# Designing a nanobody against ribonuclease VapC

A surface that mixes charged and oily side chains poses a chemical problem: a binder must cover the nonpolar groups while giving any charge it buries a partner to replace water. The site considered here, on ribonuclease VapC from the Terrabacteria group, spread such a mixture across helices and loops.

Target sequence: MIAVLTDTSVLLKWFHLEGEDEVPAARAMLRAHRAEQVDVKILDLSMYELGNILLRKLGWTARDVADQLDDVHILCGSPLALVDVWRREAADLAEQHGLSFYDAAFAAAARGLGVSLVSADRQLLAAGLAESVTGYLERMRLS

Starting nanobody: DVQLQASGGGSVQAGGSLRLSCVASQNTPLDGGSGWYRQVPGSQRERVALIFVEVAYYAGSVEGRFTISRDNAKNSIYLQMNNLKPEDSAVYYCRAPFGKTYWGQGTQVTVSS

The two are predicted to dock like this:
Amino acid sequence: MIAVLTDTSVLLKWFHLEGEDEVPAARAMLRAHRAEQVDVKILDLSMYELGNILLRKLGWTARDVADQLDDVHILCGSPLALVDVWRREAADLAEQHGLSFYDAAFAAAARGLGVSLVSADRQLLAAGLAESVTGYLERMRLS
Amino acid sequence: DVQLQASGGGSVQAGGSLRLSCVASQNTPLDGGSGWYRQVPGSQRERVALIFVEVAYYAGSVEGRFTISRDNAKNSIYLQMNNLKPEDSAVYYCRAPFGKTYWGQGTQVTVSS
Repeated sequence: MIAVLTDTSVLLKWFHLEGEDEVPAARAMLRAHRAEQVDVKILDLSMYELGNILLRKLGWTARDVADQLDDVHILCGSPLALVDVWRREAADLAEQHGLSFYDAAFAAAARGLGVSLVSADRQLLAAGLAESVTGYLERMRLS
Repeated sequence: DVQLQASGGGSVQAGGSLRLSCVASQNTPLDGGSGWYRQVPGSQRERVALIFVEVAYYAGSVEGRFTISRDNAKNSIYLQMNNLKPEDSAVYYCRAPFGKTYWGQGTQVTVSS
């Protein structure tokens, strides 16, 4: 079973349809994770980013946000903490590629873990630091 | 907007059984994660059961007694509740994983001693 890191852009597609692309692909990845064909990892940062998006941008109630974060914990287990060496590399990647520190943190973590980063973020994809959900599924022959 | 309609509640004696149904309006995909929650007045809503793909998760207080299932053809999820106890009395709500959650009235379950 191969590990993969996702960022918040992929998590959002599991739970939110309106205005989202690649929802069928993101759901196929969730199914593959639950079938133990891949091991999807997340950073603790994603819990904060998802909570903020749901609450502040999408207008969800506090109760609905809390319920959703609990669901993520059930699905993915304990999120990974960002360690010191990943934080330093994130700063370098952010400067080099013009990324936010948050986006670069996901890329640095994936490199430190030796796994692919799967993302829908156009800047991460353009930088060559991530694969799209659809591209990852095709390469891994998952449905 | 996605809407979920829960039904099947009622009154039952302790040890009895009930089957709750939840039908999603429109073409709501239920395969990403769906579930049942319950709430007693004055308390926080409690997660009871979730189903993701083919795997179910249960609150410890109901494990072994409750079974969640999904019927994609009917766009529905179900909660079979066996060996009911008075502490299972609550309003039961269902939830789909997409979009805002719309909490209707739910369906009342009352278990008497």

All structures and effects described here were predicted by computation, and none was checked by experiment. Residues are numbered sequentially along each chain, not by an antibody scheme. Each design was compared with the parent sequence, meaning the best one found up to that point.

## 1. G99R and T101V

With the CDR3 replacements G99R and T101V, predicted binding was improved. The starting nanobody could not be placed reliably on VapC. Now R99 hydrogen-bonded to the backbone of target L17 and, through its own backbone, to target W60, while V101 rested against target W60 and D64. These contacts probably helped anchor the loop, although neither replacement was tried alone. Both were carried forward.

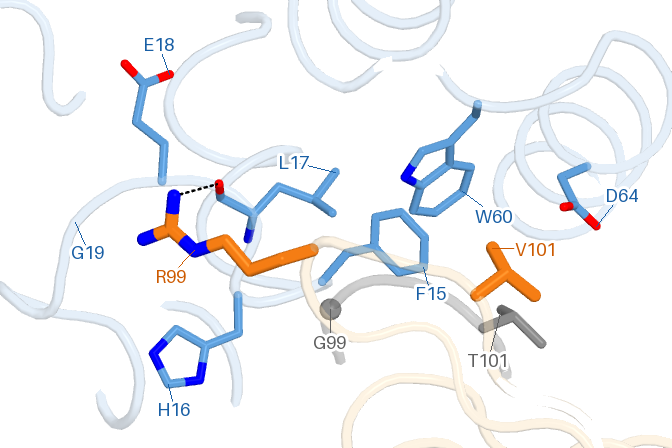
G99R and T101V near target residues F15 to G19, W60 and D64, with old side chains gray, new ones orange and target residues blue. Only one of the repeated predictions is pictured each time, with dashes for its possible hydrogen bonds; a bond that most other predictions lack is treated as absent in the text.

## 2. F52L

The CDR2 replacement F52L was predicted to boost binding. The phenylalanine had lain against target W14, F15, L30 and L75, whereas the leucine met F15, D71, I74 and L75. Elsewhere, binder D31 gained hydrogen bonds to target H16 and R27, and binder Y37 to target D67, while binder L50 and Y57 lost packing contacts. A smaller, still hydrophobic side chain may have let the nanobody settle differently. L52 joined the parent sequence.

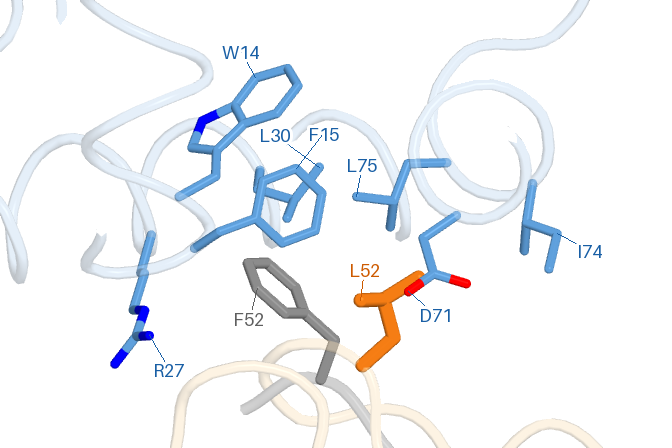
F52L among target W14, F15, L30, D71, I74 and L75.

## 3. E54Q and R99F

Combining E54Q in CDR2 with R99F in CDR3 greatly reduced predicted binding, and no dependable complex emerged. E54 had formed a salt bridge with target R31. R99 had paired with target E20, besides contacting L17, G19 and W60. Neutral side chains cannot form salt bridges, which plausibly explained the loss, but the blame could not be divided. Neither replacement was kept.

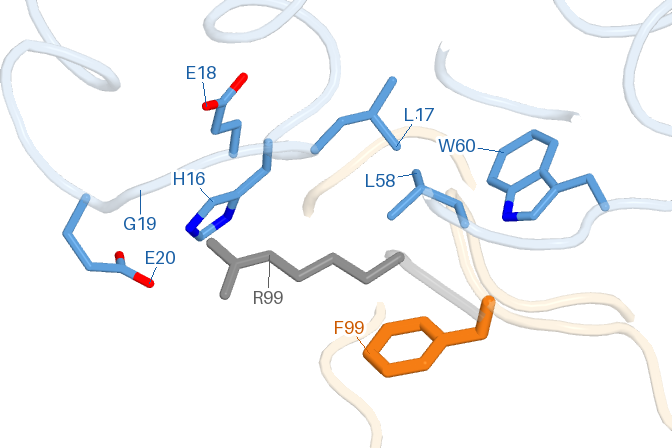
R99F, overlaid on the earlier design's pose, beside target H16 to E20, L58 and W60.

## 4. D31K

The design carrying D31K in CDR1 was predicted to bind more weakly. Lysine preserved the backbone hydrogen bond to target R27 but gave up the aspartate's salt bridge and packing with that residue, along with its hydrogen bond to target H16. Reversing a charge beside an arginine was the likely cost in this parent sequence, and D31 stayed.

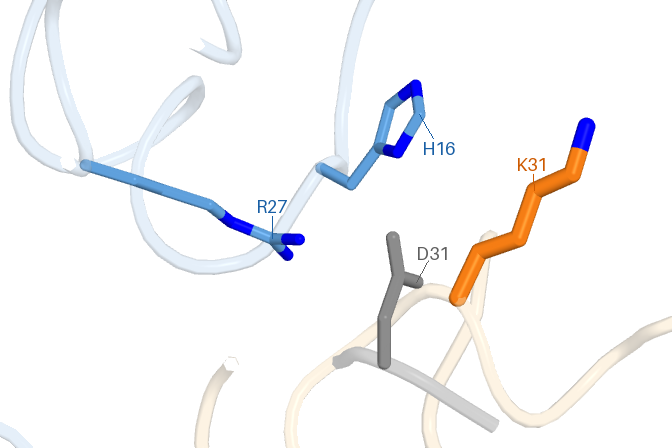
D31K beside target H16 and R27.

## 5. G32Y, G33E and V53D

The predicted effect of G32Y and G33E in CDR1, together with V53D in CDR2, was positive. The glycines had offered little contact. Y32 now lay against target F15 and R27, and E33 hydrogen-bonded to target Q68, though it also pressed against the like-charged D71. V53 had touched target R27 and L30, whereas D53 formed a salt bridge with target R31.

Binder E54 lost its own bridge to that arginine, and binder D31 lost its hydrogen bonds. The added contacts apparently outweighed these costs, though no single replacement could be credited. All three entered the parent sequence.

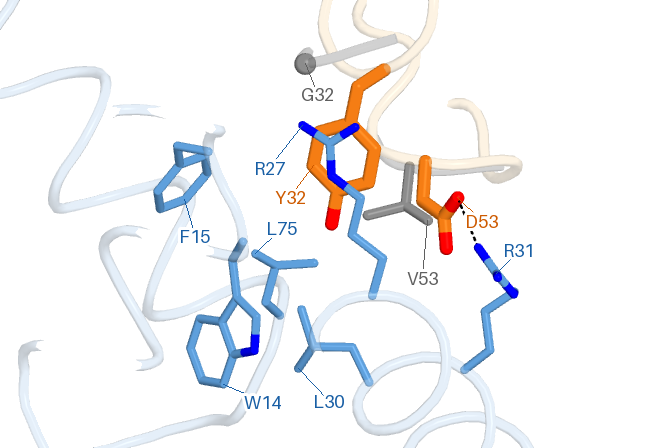
G32Y and V53D near target F15, R27, L30 and R31, with the old binder overlaid on the new pose.

## 6. Y32S and E33K

Together, Y32S and E33K were predicted to diminish binding sharply, leaving the nanobody's placement uncertain. Serine was probably too small to cover target F15 and R27 as the tyrosine had. Lysine might have seemed a natural partner for target D71, but it displaced the glutamate that bonded to target Q68, and any charge benefit failed to rescue the pair. Both were discarded.

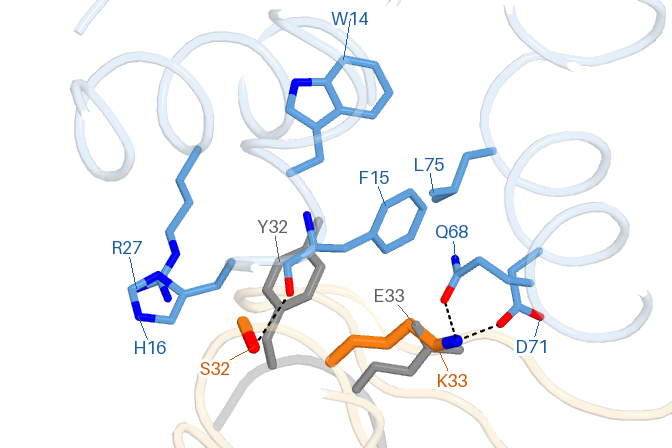
Y32S and E33K with target F15, R27, Q68 and D71.

## 7. E33Q and R95G

Predicted binding fell steeply with E33Q and the CDR3 replacement R95G, and the design was dropped. No reliable binding geometry was found. Glutamine could in principle still hydrogen-bond to target Q68, whereas glycine could not replace the salt bridge from R95 to target D64. That made R95G the likelier cause, though this remained an inference.

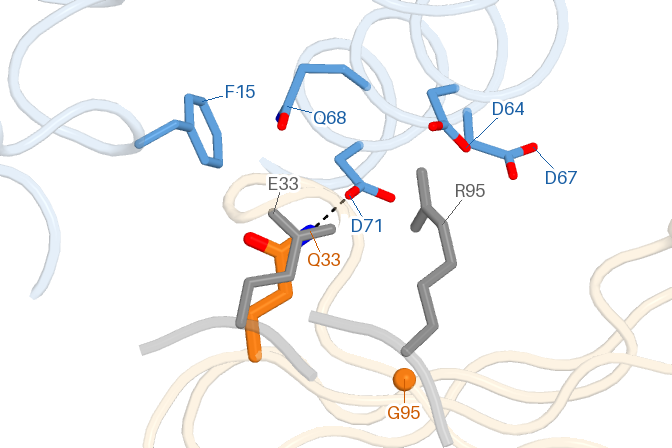
E33Q and R95G with target F15, D64, D67, Q68 and D71.

## 8. D31K and P97V

Pairing D31K with P97V in CDR3 had a strongly negative predicted effect. Local contacts explained little: D31 no longer had a steady partner, K31 only grazed target R27, and valine met target W60 as proline had. Farther away, binder Y37 lost its hydrogen bond to target D67, and binder R95 its salt bridge to target D64. Removing proline's rigid ring may have shifted the loop. The parent sequence was retained.

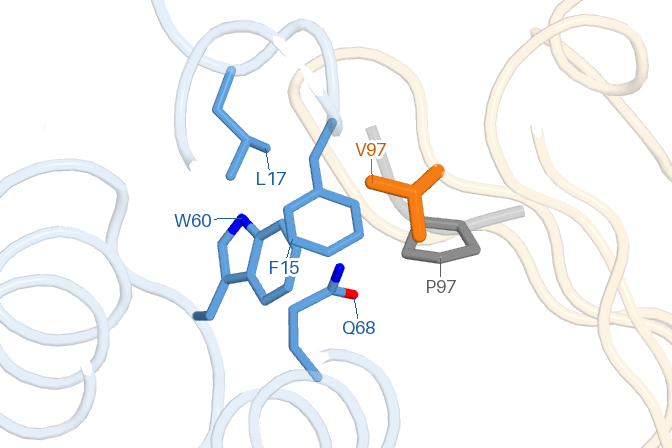
P97V near target F15, L17, W60 and Q68.

## 9. F98S

With F98S alone, the nanobody was predicted to bind much more weakly. This CDR3 phenylalanine had rested on target H16, while serine merely brushed that residue and its surroundings. The adjacent binder R99 also lost its contact with target L17 and its hydrogen bonds to the H16 and G19 backbones. The ring therefore seemed both to supply packing and to position its neighbor, and F98 was kept.

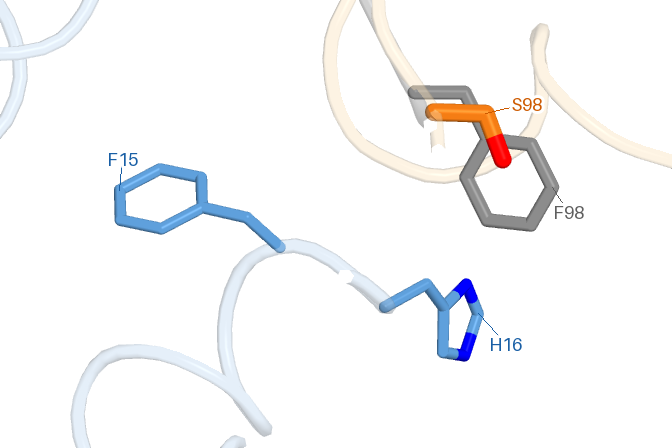
F98S beside target F15 and H16.

## 10. D31K and V55I

Predicted binding was reduced when D31K accompanied V55I in CDR2. The larger isoleucine reached target L30 and R31 in addition to R34, which valine already touched, while K31 scarcely met target R27. However, the links from binder Y37 and R95 to target D67 and D64 lost their hydrogen bond and salt bridge, respectively, and binder L52 left target L75. The extra packing apparently did not compensate, and neither replacement was adopted.

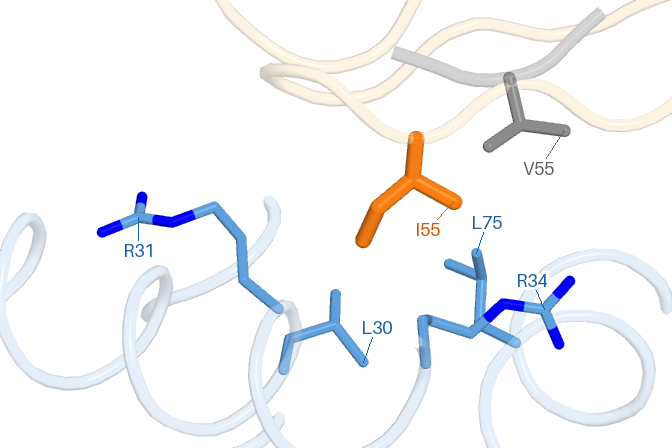
V55I among target L30, R31, R34 and L75.

## 11. E54D, V55I and K100R

The combination of E54D, V55I and K100R was predicted to diminish binding. D54 formed a salt bridge with target R31, which E54 had only skimmed, and I55 again broadened its packing. In CDR3, either residue at position 100 hardly reached target W60. The local gains may have been offset elsewhere, since binder Y32 came away from target R27, and binder Y37 and R45 lost hydrogen bonds to target D67 and R63. The design was set aside.

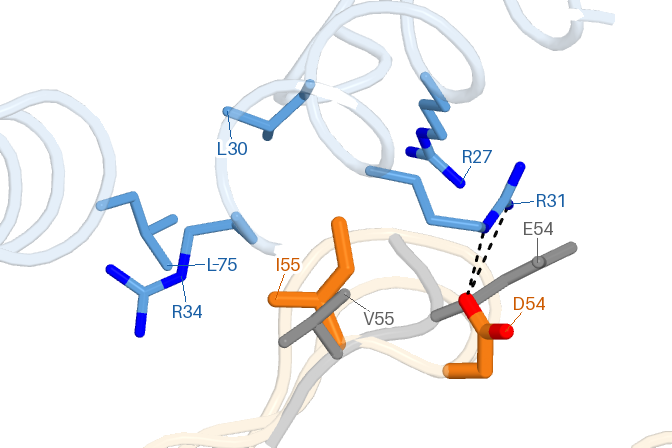
V55I and E54D near target R27, L30, R31 and R34, with the old binder overlaid on the new pose.

## 12. D31K and E54D

A large drop in predicted binding followed D31K with E54D. Position 31 had no stable target contact before or after, and D54 leaned on target R31 without forming a salt bridge. These small changes did not explain the outcome, which may instead have reflected the renewed loss of the polar bonds from binder Y37 and R95 to target D67 and D64. The parent sequence stood.

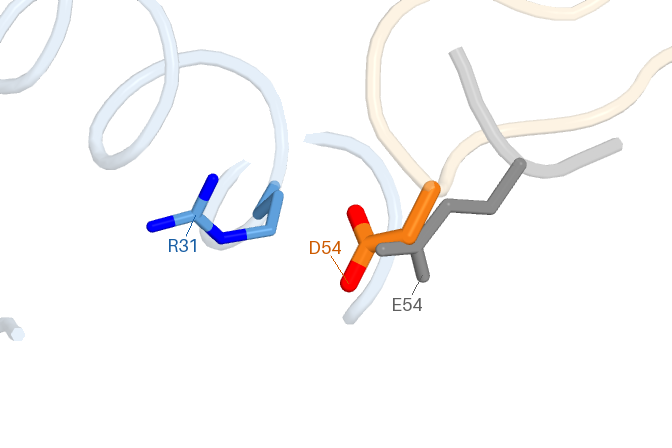
E54D beside target R31.

## 13. E33M and R99K

The design with E33M and R99K was predicted to bind far more weakly. Methionine lay against target F15 and D71 but lacked the hydrogen bond to Q68. Lysine touched target E18 in place of the arginine's whole network with H16, L17, G19, E20 and W60. Positive charge alone may not substitute for arginine's broad, hydrogen-bonding guanidinium group, although E33M could also have contributed. Neither was carried forward.

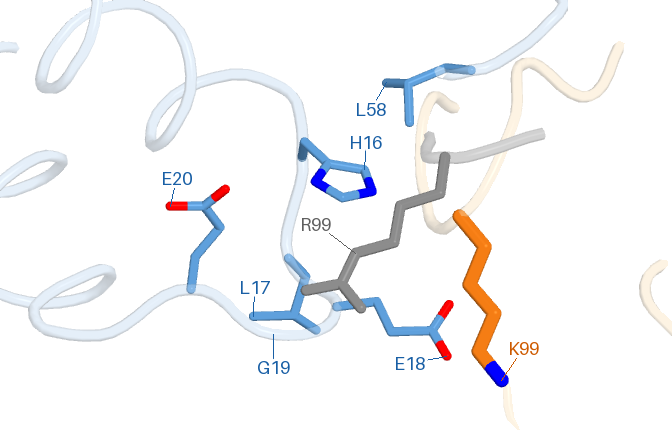
R99K beside target H16 to E20 and L58.

## 14. E54D and F98S

For E54D with F98S, the predicted effect was strongly negative. D54 found a salt bridge with target R34, but S98 made only glancing contact with target H16, and binder R99 again lost its hold on target H16, L17 and G19. The resemblance to design 9 pointed to the missing ring as the main cause. The pair was rejected.

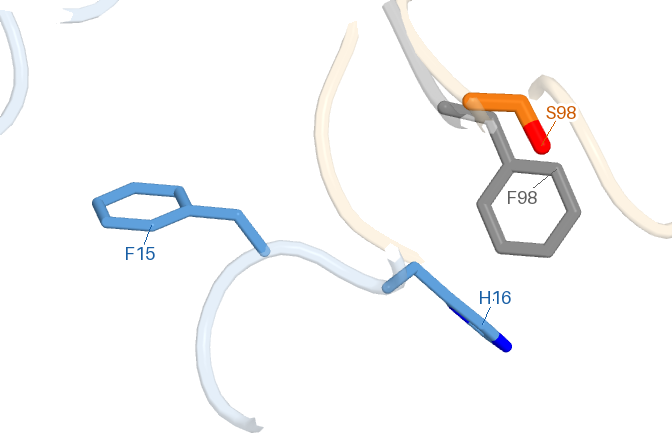
F98S with target F15 and H16.

## 15. V55E and P97W

Introducing V55E and P97W greatly reduced predicted binding, and the complex could no longer be modelled with confidence. V55 had rested on target R34, and P97 on target W60. Glutamate might have paired with the arginine, but a bulky tryptophan in place of compact proline may have crowded or reshaped CDR3. Their effects were not separated, and neither was kept.

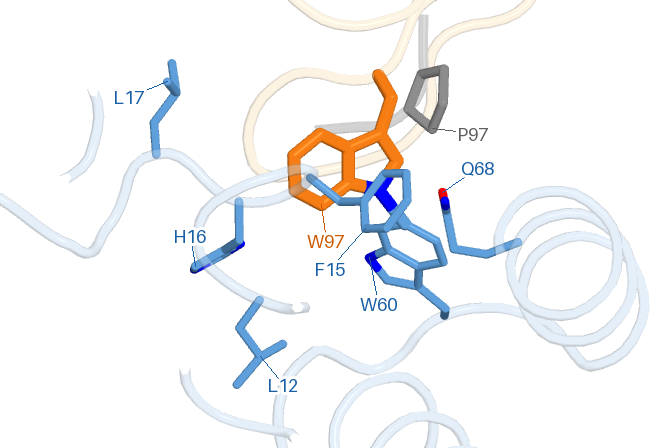
P97W among target L12, F15, H16, L17, W60 and Q68.

## What the predictions favored

Design 5 was the best overall, carrying G32Y, G33E, F52L, V53D, G99R and T101V. Its interface was modelled with confidence, and it was predicted to bind far more tightly than the starting nanobody.

Final sequence: DVQLQASGGGSVQAGGSLRLSCVASQNTPLDYESGWYRQVPGSQRERVALILDEVAYYAGSVEGRFTISRDNAKNSIYLQMNNLKPEDSAVYYCRAPFRKVYWGQGTQVTVSS

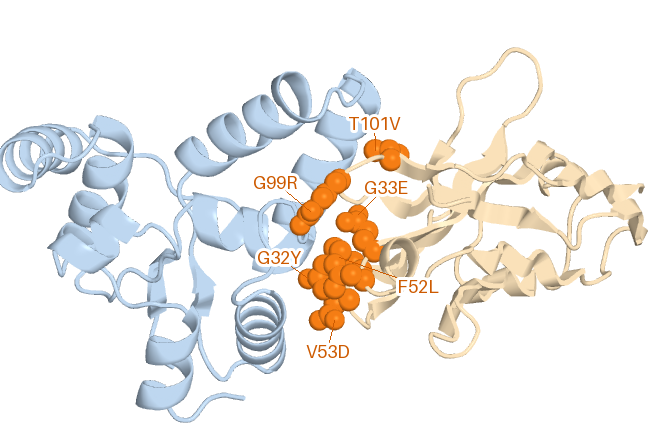
The final complex, with the target pale blue, the binder pale orange and side chains that differ from the start shown as orange spheres.

In CDR3, the predictions favored arginine at 99 to engage the target loop from H16 to E20, supported by an aromatic ring at 98. Proline at 97 and valine at 101 covered target W60. Binder R95, with framework residues Y37 and R47, supplied polar partners for the target's acidic D64, D67 and D71, respectively.

In CDR1 and CDR2, the favored design placed tyrosine at 32 over target F15 and R27, glutamate at 33 beside target Q68, leucine at 52 against target I74 and L75, and aspartate at 53 opposite target R31. Of all these preferences, only those for L52 and F98 were isolated by single replacements.

The predictions argued against lysine at 31 and serine at 98 and, less directly, against replacing Y32, E33, R95, P97 or R99. Extra contacts at binder positions 54 and 55 brought no net predicted gain in designs that lost polar bonds elsewhere.